Biochemist: The target is a Rap1a/Tai family immunity protein from Pseudomonas, possibly a single domain of it.

Target sequence: MKTLSACTALALAVLSHSTDVAADGNELLKACQNGIAAFESDGAQGSGYQTGYCVGVMNGVSSMTELLNGAITKEKQFCLPKTMTNIQGARVVVKYLTDHPNILHYPDGYAVLIAYQNTFPCNFKQE

Starting minibinder: DFLLFAYFFFSGVLSVFKMLIKDQDADIEKLKKLFKKFKKIVEDYIKKYGKKYAKEYEKEFKEIEKEFAKK

In silico complex, binder last:
């Protein structure tokens, strides 16, 4: 009777709640905390949906590093470690958003950008 | 769900464009060019892999395009 998967229903509910803006840093913070819990418990805790949301948004931003850096001033550019793992990225996002609640109202991808800009600024003397 | 993960991926980047347009230090003309490139990447993806979230993508494209029109 109720055949909708929890992941599908949750995704639709998130989209249907957006009368003004997409999900924000509050939702991202919760998702990345969930993703860390899943990683640390070998999947015994946490949710695949929340982990996928966290990783998806972070990977969207990181995969578009060159494109996004081309749209901002050099002082605001970010330079991620080439070896940064998803778990390291999630820990960076969680720490930054926890420490800076003033940006939690920003859209989720933008909150990731700000976290990366402040954690991994580009070193302009690098060569 | 592969298509849902891709939606989170692309939607995250779209939310960055939405906010960068409002940034007073942003190069609007460069943002327009980069958004056109990104929009084409997403549209090609939708064409190749299916239209499950096409309406959600179009809503976000329209919102971003409205912000550009204000500039």
């Amino acid at each position: 009777m109720k055949t909708l998967s929890a992941c599908t229903a949750l995704a639709l509910a998130v989209l249907s709640h957006s009368t003004d803006v997409a999900a924000d840093g509050n939702e991202l913070l919760k998702a990345c905390q969930n993703g860390i819990a899943a990683f640390e418990s070998d999947g015994a805790q946490g949710s695949g949906y929340q982990t996928g949301y966290c990783v998806g948004v972070m990977n969207g931003v990181s995969s578009m590093t060159e494109l996004l850096n081309g749209a901002i001033t050099k002082e605001k550019q970010f330079c991620l470690p080439k070896t940064m793992t998803n778990i390291q990225g999630a820990r960076v996002v969680v720490k930054y958003l926890t420490d800076h609640p003033n940006i939690l109202h920003y859209p989720d991808g933008y909150a990731v950008l700000i976290a990366y800009q402040n954690t991994f600024p580009c070193n302009f003397k690098q060569e | 769900d592969f298509l849902l993960f891709a939606y989170f991926f692309f939607s995250g980047v779209l939310s960055v464009f939405k906010m960068l347009i409002k940034d007073q230090d942003a190069d609007i003309e460069k943002l327009k060019k980069l958004f056109k490139k990104f929009k084409k990447i997403v549209e090609d993806y939708i064409k190749k892999y299916g239209k499950k979230y096409a309406k959600e993508y179009e809503k976000e494209f329209k919102e971003i395009e409205k912000e550009f029109a204000k500039k």

Structural biologist: All structures and outcomes here are computed predictions, untested by experiment.

Biochemist: In the binder's first helix, Phe9 packs against target Asn59, Gly60 and Ser63; in its second, Leu34 meets target Leu67. What follows from mutating phenylalanine 9 to lysine and leucine 34 to isoleucine?

Structural biologist: Probably stronger engagement, so this becomes the running best. Lys9 lies along target Gly56, Asn59 and Gly60, while Ile34 adds target Ala71. A flexible chain with a polar tip may suit that shallow surface, though either mutation could be responsible.

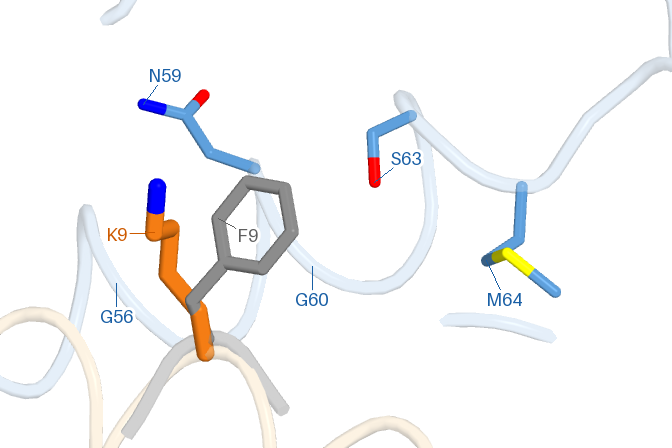
Phenylalanine 9 to lysine near target Gly56, Asn59 and Gly60, with the old side chain gray, the new orange and the target blue. Each close-up shows one of several predicted models, with close polar atoms joined by dashes; some don't hold up in repeat predictions, and the text doesn't count them.

Biochemist: Binder Leu4 touches target Tyr49, Phe17 has no steady partner, and Lys30 meets target Gly70. Is binding enhanced by leucine 4 to isoleucine, phenylalanine 17 to tyrosine and lysine 30 to arginine?

Structural biologist: No, it is predicted to be greatly diminished. Ile4 keeps its partner, Arg30 hydrogen-bonds to the target's Gly70 backbone, and Tyr17 grazes target Met64. But binder Phe5 and Phe8 lose target Gly52, and binder Phe38 loses Met64. Perhaps the added hydroxyl unsettles the packing.

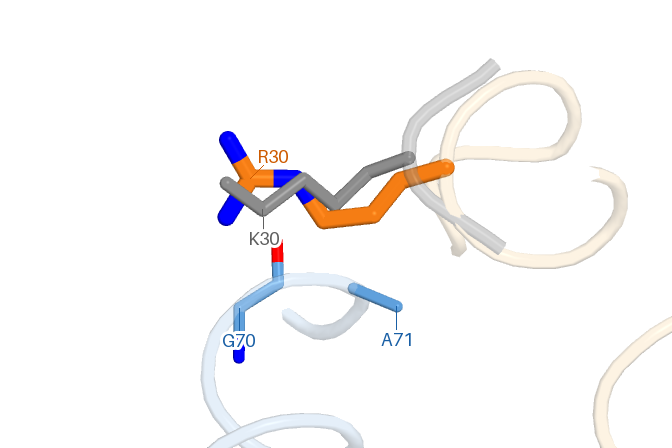
Lysine 30 to arginine beside target Gly70 and Ala71.

Biochemist: Binder Leu31 rests on target Ala71, and Ile34 on Leu67 and Ala71. Better or worse after leucine 31 to methionine and isoleucine 34 to leucine?

Structural biologist: Neither; predicted binding is similar. Met31 only brushes Ala71, while Leu34 adds target Gly70. These hydrophobic swaps may roughly balance.

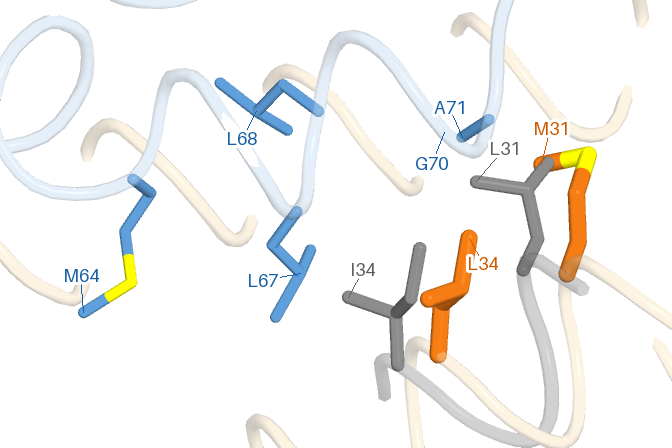
Isoleucine 34 to leucine and leucine 31 to methionine near target Leu67 and Ala71.

Biochemist: Binder Lys9 covers target Gly56, Asn59 and Gly60, Phe17 lacks a steady contact, and loop residue Asp27 shares a backbone hydrogen bond with target Ala71. With lysine 9 to arginine, phenylalanine 17 to tryptophan and aspartate 27 to phenylalanine, is binding more or less avid?

Structural biologist: Far less avid, by prediction. No reliable bound arrangement emerges. Every replacement is larger, so crowding is plausible, but I can't locate it.

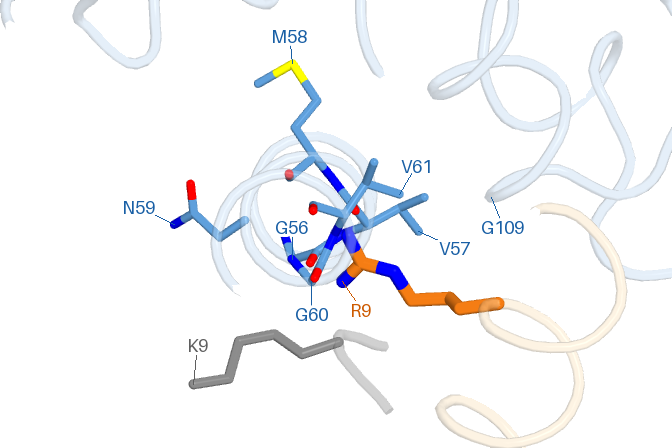
Lysine 9 to arginine, laid onto the earlier pose, near target Gly56, Asn59 and Gly60.

Biochemist: Binder Met19 contacts target Tyr106, Pro107 and Tyr110, Asp23 forms a salt bridge with target Lys76, and Asp27 bonds to Ala71. Predict the effect of methionine 19 to leucine, aspartate 23 to glutamate and aspartate 27 to isoleucine.

Structural biologist: Probably weaker engagement. Leu19 keeps the same neighbours, but Glu23 loses the salt bridge, and Ile27 touches Ala71 without the hydrogen bond. Those polar losses may contribute.

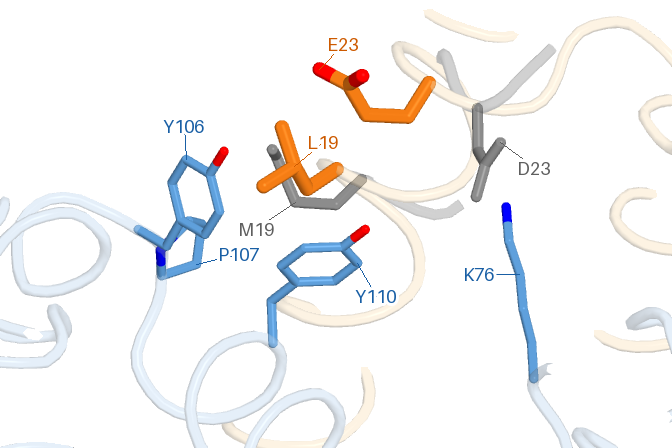
Methionine 19 to leucine and aspartate 23 to glutamate near target Lys76, Tyr106 and Tyr110.

Biochemist: Binder Ser15 hydrogen-bonds to target Asp108 and the backbone of Gly109 and Tyr110. Met19 sits on that same stretch, while Phe17 has no steady partner. Do serine 15 to leucine, phenylalanine 17 to valine and methionine 19 to isoleucine enhance binding?

Structural biologist: No, expected binding falls sharply, with no dependable pose. Leucine cannot replace serine's hydroxyl and needs more room, which makes it a likely cause.

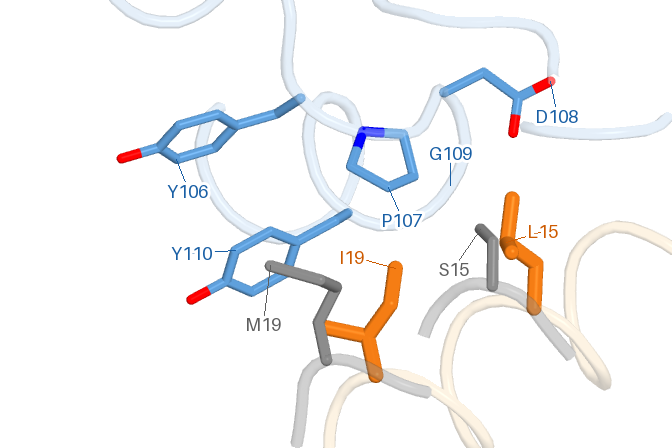
Serine 15 to leucine and methionine 19 to isoleucine beside target Pro107, Asp108, Gly109 and Tyr110.

Biochemist: Binder Phe5 covers target Gly52, Val55 and Gly56; the binder's Lys36 and its own Tyr49 make no steady target contact. Better or worse with phenylalanine 5 to leucine, lysine 36 to glutamate and tyrosine 49 to asparagine?

Structural biologist: Neither, it should be similar. Leu5 keeps only Gly52, suggesting the ring's wider coverage is dispensable.

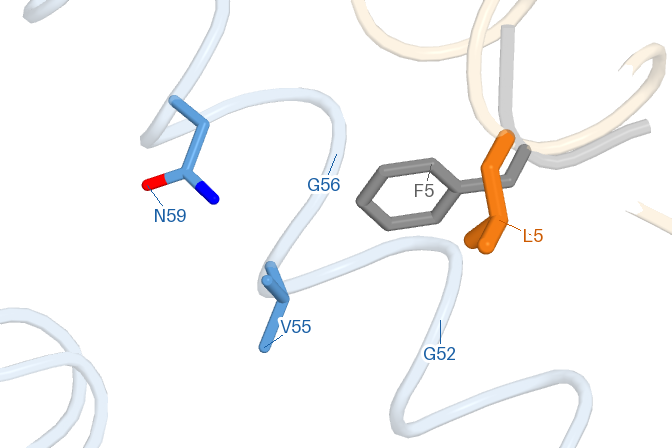
Phenylalanine 5 to leucine near target Gly52, Val55 and Gly56.

Biochemist: Binder Val13 meets target Gly60 and Met64, and Ile34 meets Leu67 and Ala71. How avid is the design with valine 13 to methionine and isoleucine 34 to leucine?

Structural biologist: About equally avid in the model. Met13 also reaches target Val61 and Leu68, and Leu34 trades Ala71 for Leu68. There seems to be room for a longer chain, without reward.

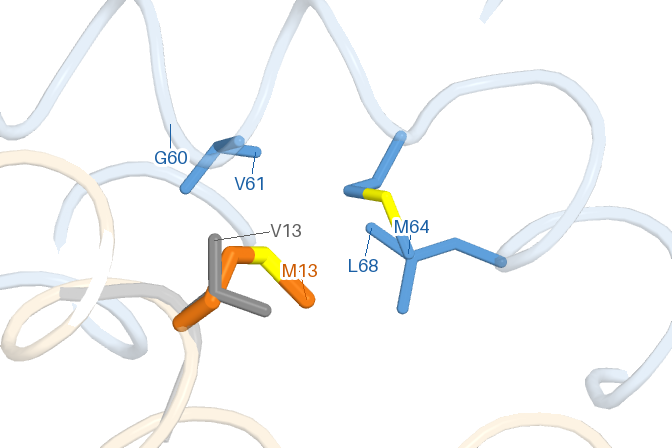
Valine 13 to methionine among target Gly60, Val61, Met64 and Leu68.

Biochemist: Binder Ile21 has no steady target contact, Asp23 pairs with target Lys76, and Phe38 touches target Met64. What follows from isoleucine 21 to valine, aspartate 23 to glutamate and phenylalanine 38 to tyrosine?

Structural biologist: Probably stronger engagement, and this is now the running best. Val21 stays off the target, Glu23 rests against target Tyr110 and Tyr38 keeps Met64. With the salt bridge gone, along with binder Ser15's bond to target Asp108, the contacts don't explain the gain. Glu23 also appeared in a weaker design, so I can't credit it alone.

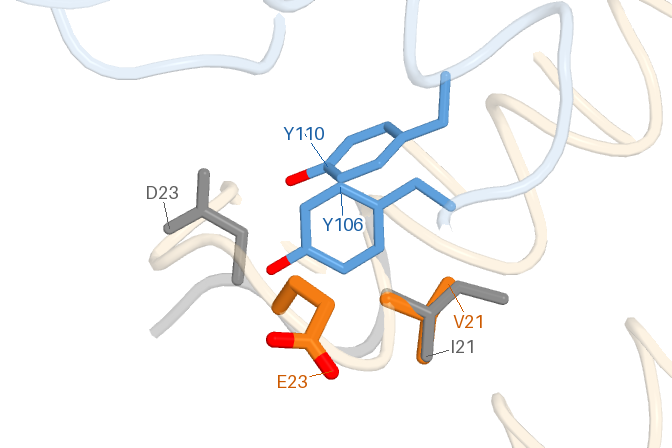
Aspartate 23 to glutamate and isoleucine 21 to valine, the old binder laid onto the new pose, with target Tyr106 and Tyr110.

Biochemist: Binder Leu4 touches target Tyr49, while Lys59, in the binder's third helix, has no steady partner. Do leucine 4 to glutamine and lysine 59 to proline enhance binding?

Structural biologist: No, predicted binding is essentially unaltered. Gln4 still lies against Tyr49, so this position apparently needn't be strictly hydrophobic.

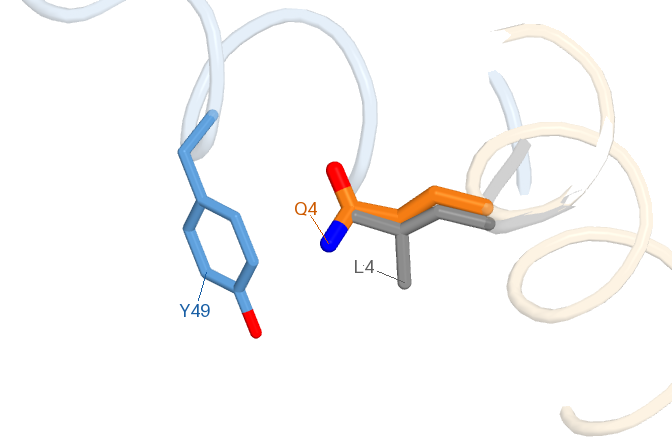
Leucine 4 to glutamine beside target Tyr49.

Biochemist: Binder Lys9 lies over target Gly56 and Gly60, Ile34 touches target Leu67, and the binder's Tyr53 has no steady target contact. Better or worse after lysine 9 to leucine, isoleucine 34 to leucine and tyrosine 53 to methionine?

Structural biologist: Much worse, the prediction says. Leu9 keeps only Gly60; Leu34 still meets Leu67 and was tolerated before. I suspect the lost reach and charge of lysine, or an effect of Met53 on the binder's fold.

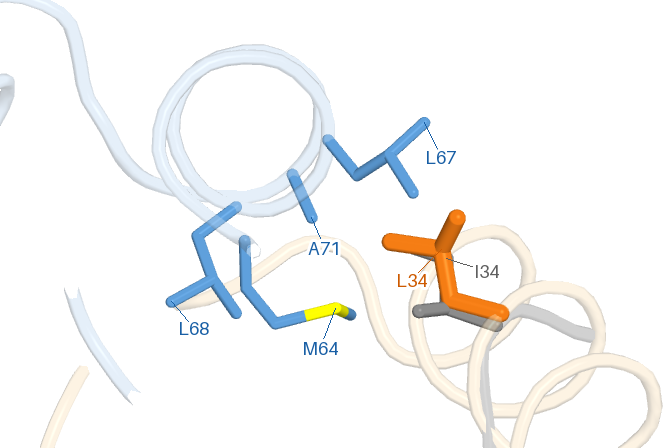
Isoleucine 34 to leucine near target Met64, Leu67 and Leu68.

Biochemist: Binder Gly12 grazes target Val57, Asp108 and Gly109, while Ser15 touches Pro107 and bonds to the Gly109 backbone. More or less avid with glycine 12 to glutamate and serine 15 to leucine?

Structural biologist: Far less avid, as modelled, and no convincing complex forms. Both add bulk where the helix approaches the target closely, and glutamate could also repel Asp108.

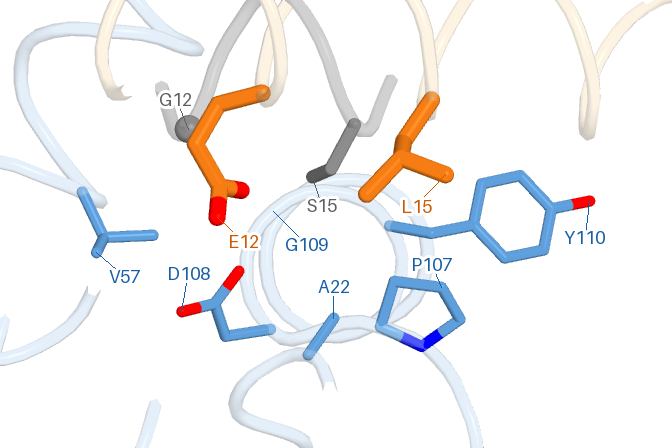
Glycine 12 to glutamate and serine 15 to leucine near target Val57, Asp108 and Gly109.

Biochemist: Binder Phe5 covers target Gly52, Val55 and Gly56, Gln24 hydrogen-bonds to target Tyr110 and Gln117, and Glu56 has no steady partner. Predict the result of phenylalanine 5 to tyrosine, glutamine 24 to proline and glutamate 56 to lysine.

Structural biologist: Probably no change in engagement. Tyr5 adds a hydrogen bond to target Asn59, while Pro24 loses glutamine's bonds. These may cancel, or both may matter little.

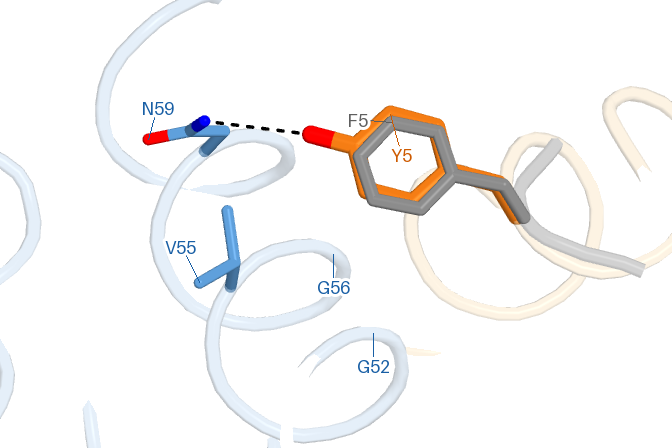
Phenylalanine 5 to tyrosine near target Gly52, Val55, Gly56 and Asn59.

Biochemist: Binder Phe17 now rests on target Met64; Asp1 and Tyr7 make no steady target contact. Is binding enhanced by aspartate 1 to tyrosine, tyrosine 7 to phenylalanine and phenylalanine 17 to tyrosine?

Structural biologist: No, it is computed to drop steeply, although Tyr17 still meets Met64. Both Tyr17 designs fare badly, hinting that a hydroxyl is unwelcome in this greasy spot, but neither isolates it.

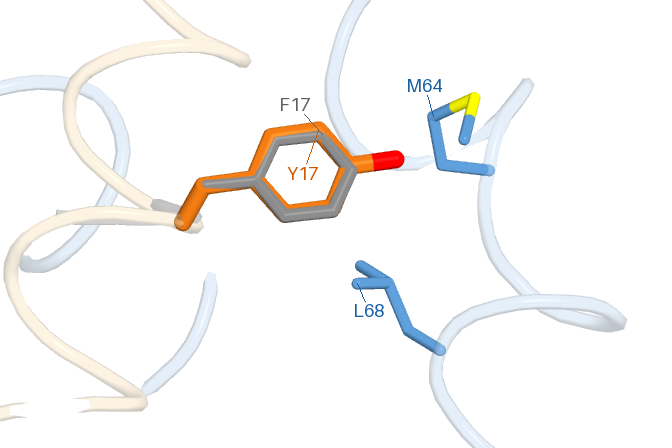
Phenylalanine 17 to tyrosine near target Met64 and Leu68.

Biochemist: Besides Phe17 on target Met64, the binder has Ala26 brushing target Ala71 and Ile72, and Lys52 without a steady partner. Better or worse with phenylalanine 17 to leucine, alanine 26 to valine and lysine 52 to glutamine?

Structural biologist: Neither; expected binding is similar. Leu17 just reaches target Leu68, and Val26 keeps alanine's light contacts. Position 17 may need a fairly large, nonpolar side chain more than a ring.

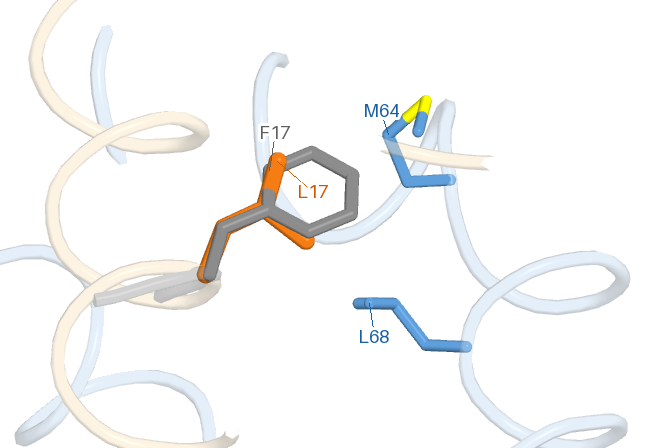
Phenylalanine 17 to leucine near target Met64 and Leu68.

Biochemist: Binder Gly12 skims target Val57, Asp108 and Gly109, and Ala26 skims Ala71 and Ile72. How avid is the design with glycine 12 to tryptophan and alanine 26 to valine?

Structural biologist: Far less avid by prediction, with no trustworthy pose. Val26 was just tolerated, so tryptophan is the likely cause, probably propping the helix off the target.

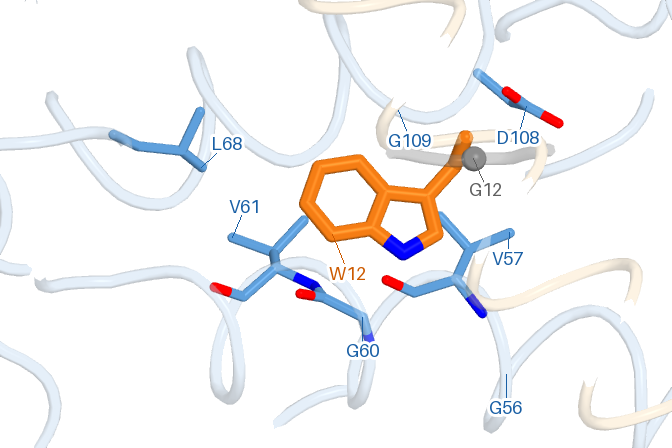
Glycine 12 to tryptophan among target Val57, Gly60, Asp108 and Gly109.

Biochemist: Binder Asp27 and Lys30 both touch target Ala71, and hydrogen-bond to the backbones of Ala71 and Gly70 respectively. What follows from aspartate 27 to leucine and lysine 30 to threonine?

Structural biologist: Probably unchanged engagement. Those bonds go, but both residues still touch Ala71, Leu27 adds target Ile72, and binder Gln24 bonds to the Ala71 backbone, perhaps compensating.

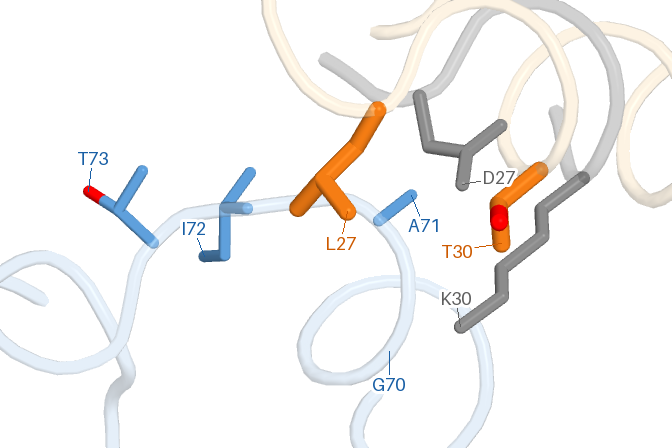
Aspartate 27 to leucine and lysine 30 to threonine near target Gly70, Ala71 and Ile72.

Biochemist: Binder Lys37, in the second helix, and Glu60, in the third, have no steady target contacts. Do lysine 37 to glycine and glutamate 60 to glutamine enhance binding?

Structural biologist: Yes, predicted binding is enhanced, and both carry forward. Neither new residue holds a target contact, but binder Ser15 regains its hydrogen bond to the target's Tyr110 backbone. That bond also returned in designs that didn't improve, so the cause is unclear.

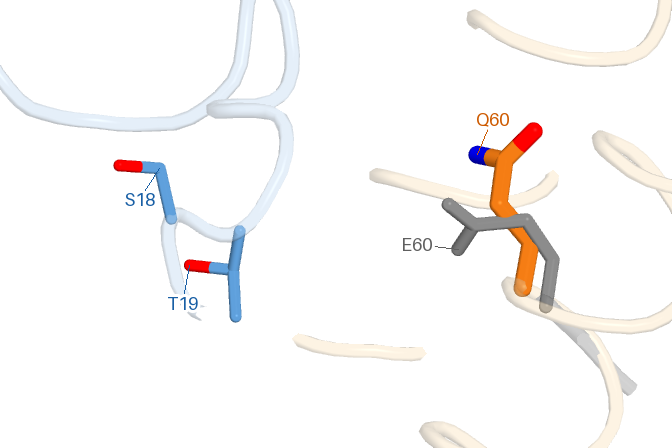
Glutamate 60 to glutamine, with target Ser18 and Thr19.

Biochemist: Which design is best overall?

Structural biologist: That one, predicted to bind far better than the start, with a confidently modelled interface. It keeps binder Lys9, Val21, Glu23, Ile34, Gly37, Tyr38 and Gln60.

Final sequence: DFLLFAYFKFSGVLSVFKMLVKEQDADIEKLKKIFKGYKKIVEDYIKKYGKKYAKEYEKQFKEIEKEFAKK

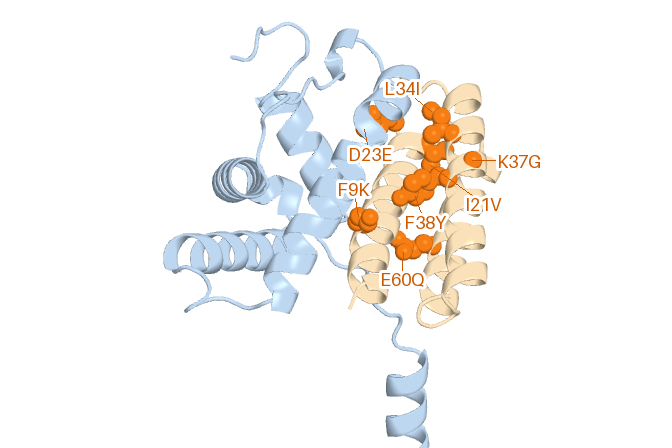
The final complex, target pale blue and binder pale orange, with side chains that differ from the start as orange spheres.

Biochemist: What does this target want from a binder?

Structural biologist: The predictions favor a helix lying close along the target's glycine-rich face, with binder Phe5 and Phe8 over target Gly52 and Gly56, Lys9 alongside, no side chain at position 12, and Ser15 bonding to the target's Gly109 and Tyr110 backbone.

They also favor hydrophobic packing: binder Val13, Val16, Phe17, Leu20, Ile34 and Tyr38 cover target Met64, Leu67, Leu68, Ile72 and Leu113, while binder Met19 meets target Tyr106, Pro107 and Tyr110. Acidic binder Glu23 and Asp25 both pair with target Lys76 in the final model.

Binder positions 4, 5, 13 and 34 accept some variation. The predictions argue against bulk at 12 or 15 and, more tentatively because mutations came together, against arginine or leucine at 9 and tyrosine, tryptophan or valine at 17.